Side-chain chemistry at an antibody interface with ribosomal protein bL21

The site considered here, on large ribosomal subunit protein bL21 (rplU) of Prochlorococcus marinus, posed a problem of mixed chemistry. Its strands displayed methionine and tyrosine among arginine, lysine and aspartate, so a binder had to cover nonpolar surface without burying the neighboring charges unpaired. The structures and binding effects described below were computed and, however plausible, were never measured.

Target sequence: MAEKPAAKPKAAAAKAEAKDQSDSYAIVEASGQQFWLQPNRYYDLDRLQAAVDDTVTLENVLLIKDGKNDTTVGQPYVKGASVELKVMDHRRGPKIIVYKMRPKKKTRRKNGHRQELTRVMVQSISIDGKALS

Starting antibody Fv: VH: QVQLQESGPGLVKPSQTLSLTCTVSGYSITSGYYWHWIRQHPGKGLEWIGHIYHSGSTDYNPSLKSLVTISADTSKNQFSLKLSSVTAADTAVYYCARSEWELFGYFDYWGQGTTVTVSS VL: DIQMTQSPSSVSASVGDRVTITCKASQSISSYVAWYQQKPGKAPEPLIYDASSLQSGVPSRFSGSGSGTDFTLTISSLQPEDFATYYCQQANSFPYTFGQGTKLEIK

The prefixes H: and L: mark the antibody's heavy and light chains, and unprefixed residues belong to the target. Numbering is sequential along each chain.

In the starting model, H:Y34, H:S57 and H:F104 gathered around M88, while H:W101 lay against D44, R91 and R119. Salt bridges joined H:D59 to K86 and H:E102 to R91, and the light chain hydrogen-bonded to N40 and R41. A script chose the swaps, making each mutant from the best design so far.

(1) The first mutant combined H:S57T in CDR-H2 with H:W101Q in CDR-H3, and predicted affinity decreased sharply. The serine had rested on M88, while the tryptophan had covered D44, R91 and R119 and made a backbone hydrogen bond to R119. The mutant could not be placed reliably on the target. Losing the broad indole ring was a plausible cause, although this pair did not separate the swaps. Both were discarded.

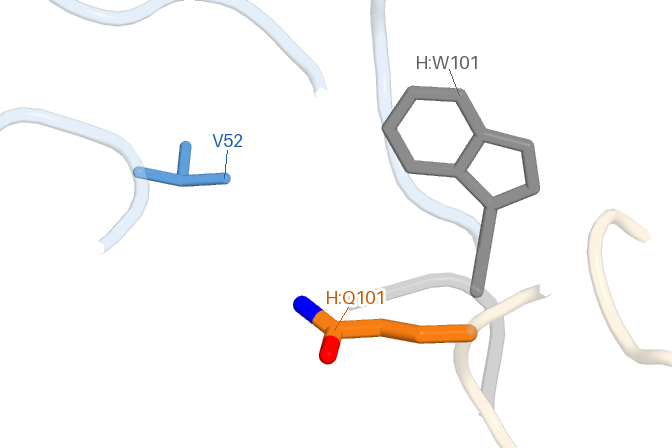
H:W101Q near V52, with the old binder superposed on the new pose, the old side chain gray, the new one orange and the target blue. Dashes in these pictures mark polar contacts in a single prediction; the text counts only contacts that most of the models share.

(2) H:E102Y, alone in CDR-H3, was predicted to diminish binding severely. The glutamate had formed a salt bridge with R91, whereas the bulkier, neutral tyrosine yielded no trustworthy binding geometry. The contacts could not distinguish loss of that pairing from a broader effect on the loop's charge or shape. The starting design was retained.

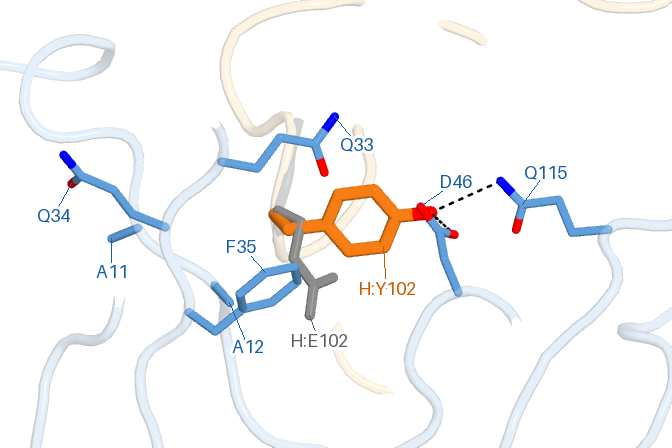
H:E102Y with target residues including Q33, Q34, F35 and D46, the old binder overlaid on the new pose.

(3) With H:H51S in CDR-H2, L:S31R in CDR-L1 and L:D50A in CDR-L2, the modelled interaction became far weaker. The histidine had only grazed M88, and neither light-chain residue had touched the target consistently, yet the mutant had no dependable placement. Such sparse contacts did not explain the loss, and none of the swaps was kept.

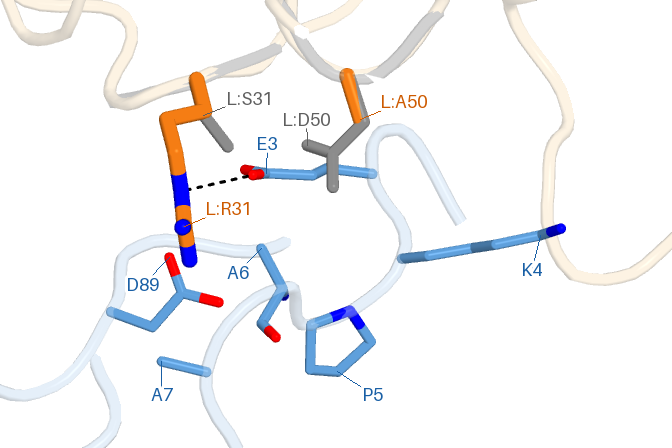
L:S31R and L:D50A in superposition, with target residues E3 to A7 and D89.

(4) Pairing H:H51Y with L:S28G in CDR-L1 increased predicted affinity. Tyrosine packed against M88 where histidine had scarcely reached it, while neither L:S28 nor L:G28 held a steady contact. An aromatic ring suits methionine's polarizable side chain, which may have helped, but the glycine could also have contributed. The binder shifted and lost the salt bridge from H:E102 to R91, suggesting that this pairing was dispensable. This mutant became the best design so far.

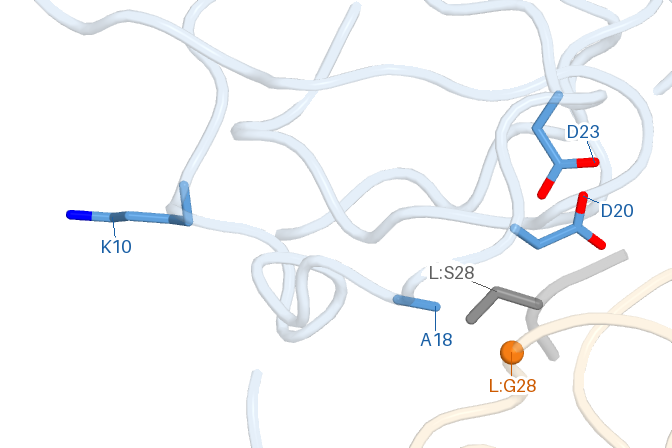
L:S28G with target residues K10, A18, D20 and D23.

(5) A mutant carrying H:Y51S, H:F104W and L:D50A was expected to be a much weaker binder. H:Y51 had leaned on M88, H:F104 in CDR-H3 had spanned Y42 and M88, and L:D50 had lacked a regular partner. No convincing complex emerged afterward. Shrinking one neighbor of M88 while enlarging another may have spoiled the fit, but no single swap could be blamed, and all were dropped.

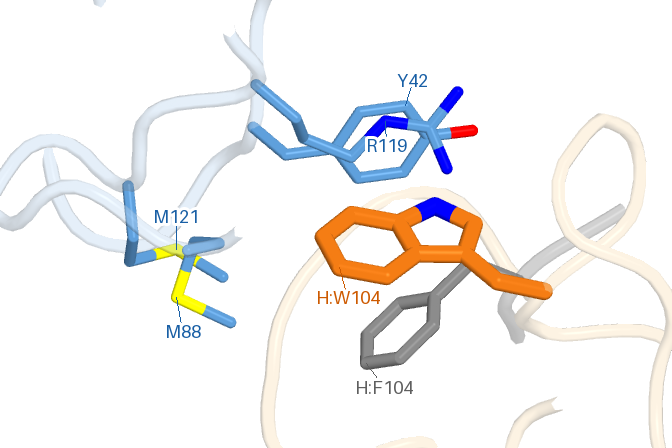
H:F104W with target residues Y42, M88, R119 and M121.

(6) The combination of H:Y51S, H:Y106W in CDR-H3 and L:D50K was far inferior by the score. Only H:Y51 had engaged the target steadily, at M88, and the mutant's position was too uncertain to assign new contacts. The lost packing, the larger ring or the reversed charge could each have mattered. Mutant 4 remained the best design so far.

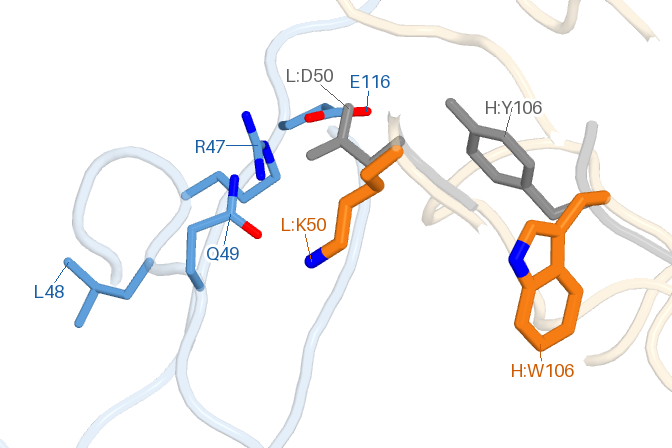
L:D50K and H:Y106W in superposition, with target residues R47, L48, Q49 and E116.

(7) H:Y51F together with L:A91S in CDR-L3 decreased predicted affinity. Phenylalanine preserved the packing on M88, and neither L:A91 nor L:S91 made a lasting contact. Elsewhere, D89 exchanged its hydrogen bond with H:Y34 for one with H:Y53. The missing tyrosine hydroxyl or the added serine hydroxyl may have altered how the loops sat, and the pair was rejected.

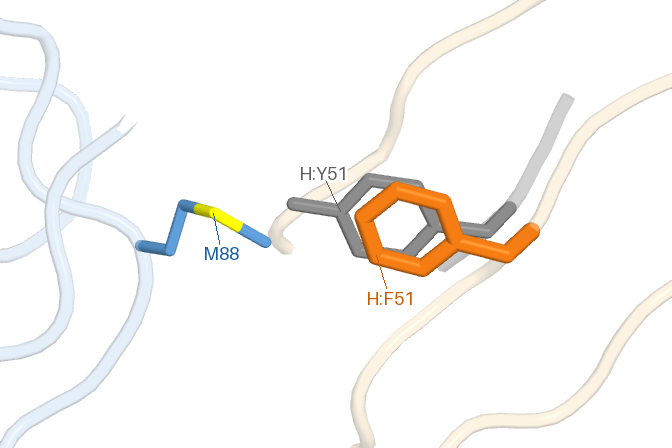
H:Y51F with target residue M88.

(8) The single swap H:E102V made the modelled interaction much weaker. By this stage the glutamate merely brushed Y42 and P94, yet valine left the binder without a credible placement. Because tyrosine had also fared badly, glutamate may have served the loop's conformation, solvation or overall charge, something its direct contacts did not reveal. It stayed in the design.

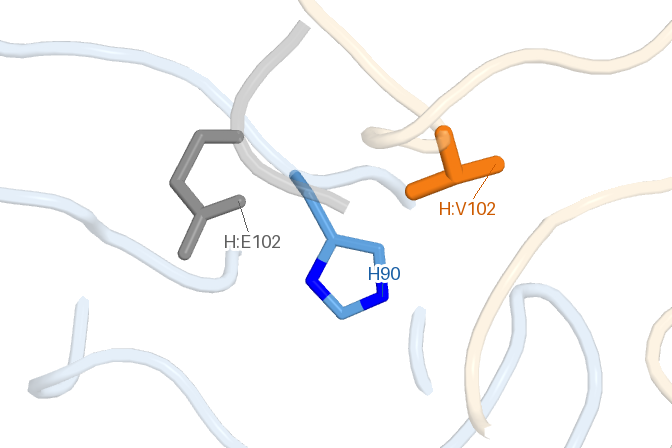
H:E102V with target residue H90, the old binder overlaid on the new pose.

(9) H:F104L and L:D50K were jointly predicted to boost binding slightly. Leucine kept the nonpolar contact with Y42 but gave up M88, and the lysine, like the aspartate before it, had no steady partner. H:Y53 replaced H:Y34 in hydrogen bonding to D89, H:Y51 stopped packing against M88, and a backbone hydrogen bond between H:G32 and R91 disappeared. These changes did not readily explain the small gain. Both swaps were carried forward.

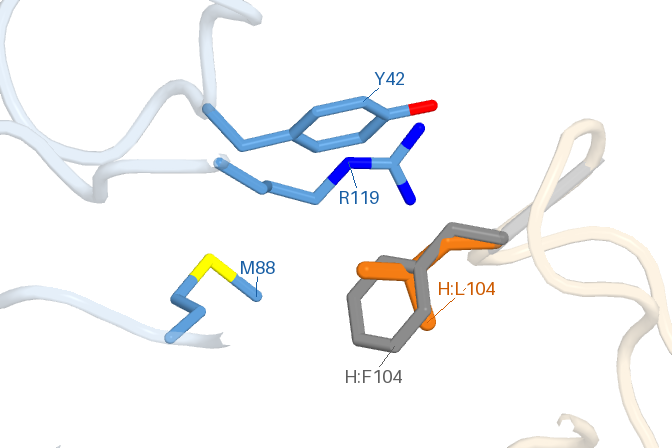
H:F104L in superposition, with target residues Y42, M88 and R119.

(10) L:S93V in CDR-L3 left predicted affinity essentially unchanged. Serine had lain against N40, and valine reached R41 as well. L:G28 gained a backbone hydrogen bond to Q21 and L:Y32 met P9, but L:K50 came close to the similarly charged K8. That repulsion may have offset the added contacts, and the swap was not adopted.

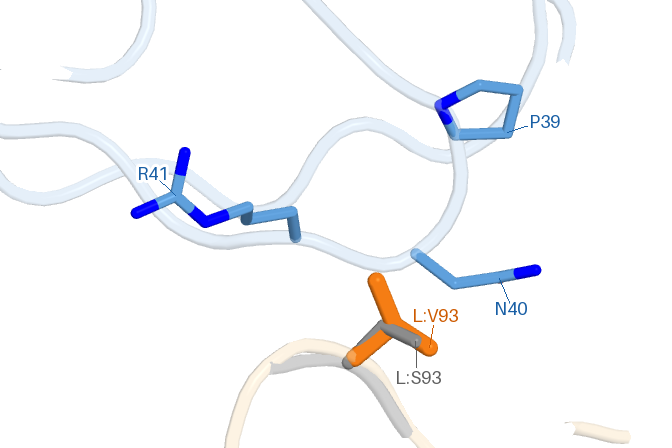
L:S93V with target residues P39, N40 and R41, the old binder overlaid on the new pose.

(11) The mutant bearing H:G32D in CDR-H1, H:E100T in CDR-H3 and L:Y96L in CDR-L3 was slightly superior by the score. Where glycine had made only glancing contact with R91, aspartate formed a salt bridge. Neither H:E100 nor H:T100 engaged the target steadily, and L:L96 lost the tyrosine's faint touch on Y42. The bridge from H:D59 to K86 was also lost. Giving R91 an acidic partner was a plausible benefit, though it was not tested alone. All three swaps entered the best design so far.

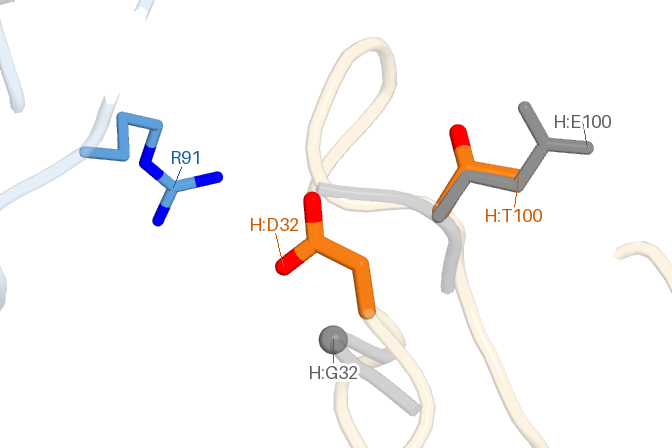
H:G32D and H:E100T with target residue R91.

(12) With H:S55K in CDR-H2 and L:S93V, the modelled interaction stayed about as strong. H:S55 had hydrogen-bonded to the M88 backbone, whereas lysine found no stable contact, and L:V93 simply preserved the packing on N40. H:Y53 gained a hydrogen bond to R91, and backbone hydrogen bonds formed from L:G28 to S22 and from L:S67 to K15, while that from L:N92 to R41 broke. Gains and losses apparently balanced, and mutant 11 was retained.

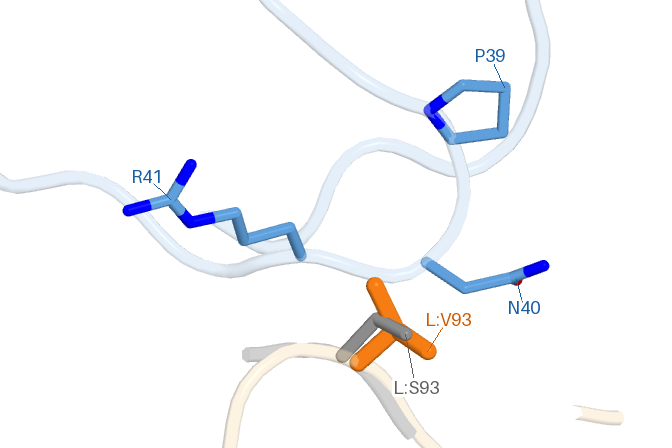
L:S93V with target residues P39, N40 and R41.

(13) H:Y51S with L:A91Y produced what was expected to be a slightly stronger binder. H:Y51 had by then only skimmed M88, and neither H:S51 nor either residue at light-chain position 91 had a steady target contact. CDR-H2 contacts rearranged instead: H:Y53 moved its packing from D89 to M88, while H:H54 and H:S55 settled against D89. The benefit therefore seemed indirect. H:S51 had also appeared in mutants 3, 5 and 6, so their losses probably depended on the accompanying swaps or the surrounding sequence. Both swaps were kept.

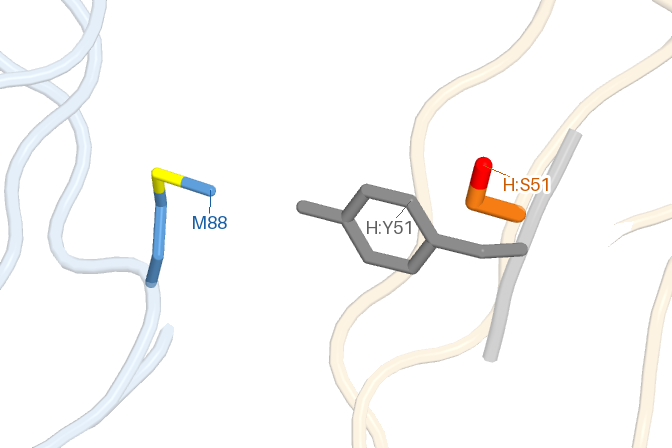
H:Y51S with target residue M88.

(14) H:W101Q on its own decreased predicted affinity greatly. Tryptophan had still covered D44, R91 and R119, with its backbone hydrogen bond to R119, and the glutamine mutant could not be positioned with confidence. A flat indole can lie against arginine side chains over an area that glutamine cannot match, which probably accounted for the loss and could have sufficed to explain mutant 1. The tryptophan was retained.

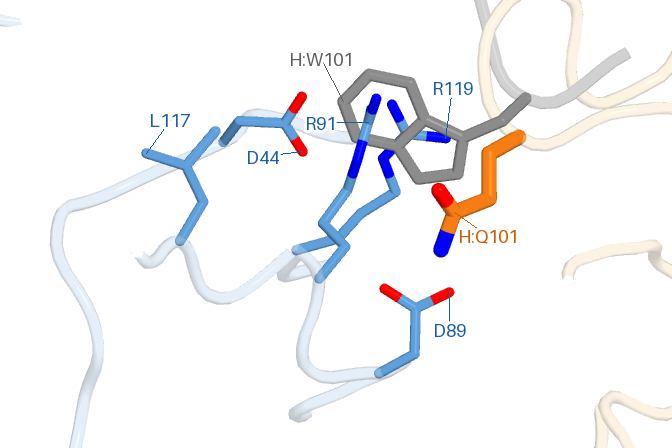
H:W101Q with target residues D44, D89, R91, L117 and R119.

The best design overall was mutant 13: VH: QVQLQESGPGLVKPSQTLSLTCTVSGYSITSDYYWHWIRQHPGKGLEWIGSIYHSGSTDYNPSLKSLVTISADTSKNQFSLKLSSVTAADTAVYYCARSTWELLGYFDYWGQGTTVTVSS VL: DIQMTQSPSSVSASVGDRVTITCKASQGISSYVAWYQQKPGKAPEPLIYKASSLQSGVPSRFSGSGSGTDFTLTISSLQPEDFATYYCQQYNSFPLTFGQGTKLEIK

It differed from the start by H:G32D, H:H51S, H:E100T, H:F104L, L:S28G, L:D50K, L:A91Y and L:Y96L. Its predicted binding was far stronger than that of the starting design, although the interface was modelled with only moderate confidence. The salt bridge from H:D59 to K86 was present again in this model.

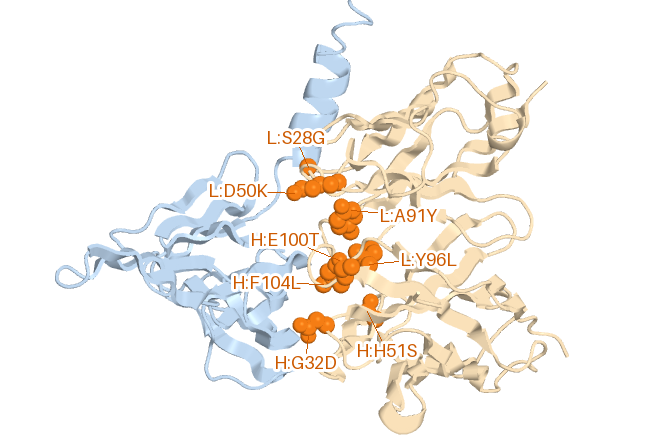
The whole final complex, with the target pale blue, the binder pale orange and side chains that differ from the start as orange spheres.

Taken together, the predictions favored tryptophan at H:101, against D44, R91 and R119, and glutamate at H:102, even without a salt bridge. These preferences rested on single swaps. Combined swaps gave more tentative support to an acid at H:32 facing R91 and a medium-sized hydrophobic residue at H:104 on Y42.

The rest of the favored interface was inferred mainly from contacts. Aromatic H:Y53 and L:F94 covered M88 and M121, acidic H:D59 paired with K86, and H:Y34 hydrogen-bonded to D89 and R119. The small polar residues H:S55 and H:S57 bonded to the M88 backbone and D53, respectively, while L:N92 to L:F94 held N40 and R41.

The predictions argued against glutamine at H:101 and against tyrosine or valine at H:102. Tryptophan at H:104 or H:106 and alanine at L:50 appeared only in strongly disfavored combinations, so they warranted caution, and valine at L:93 brought no predicted benefit even when it added contacts.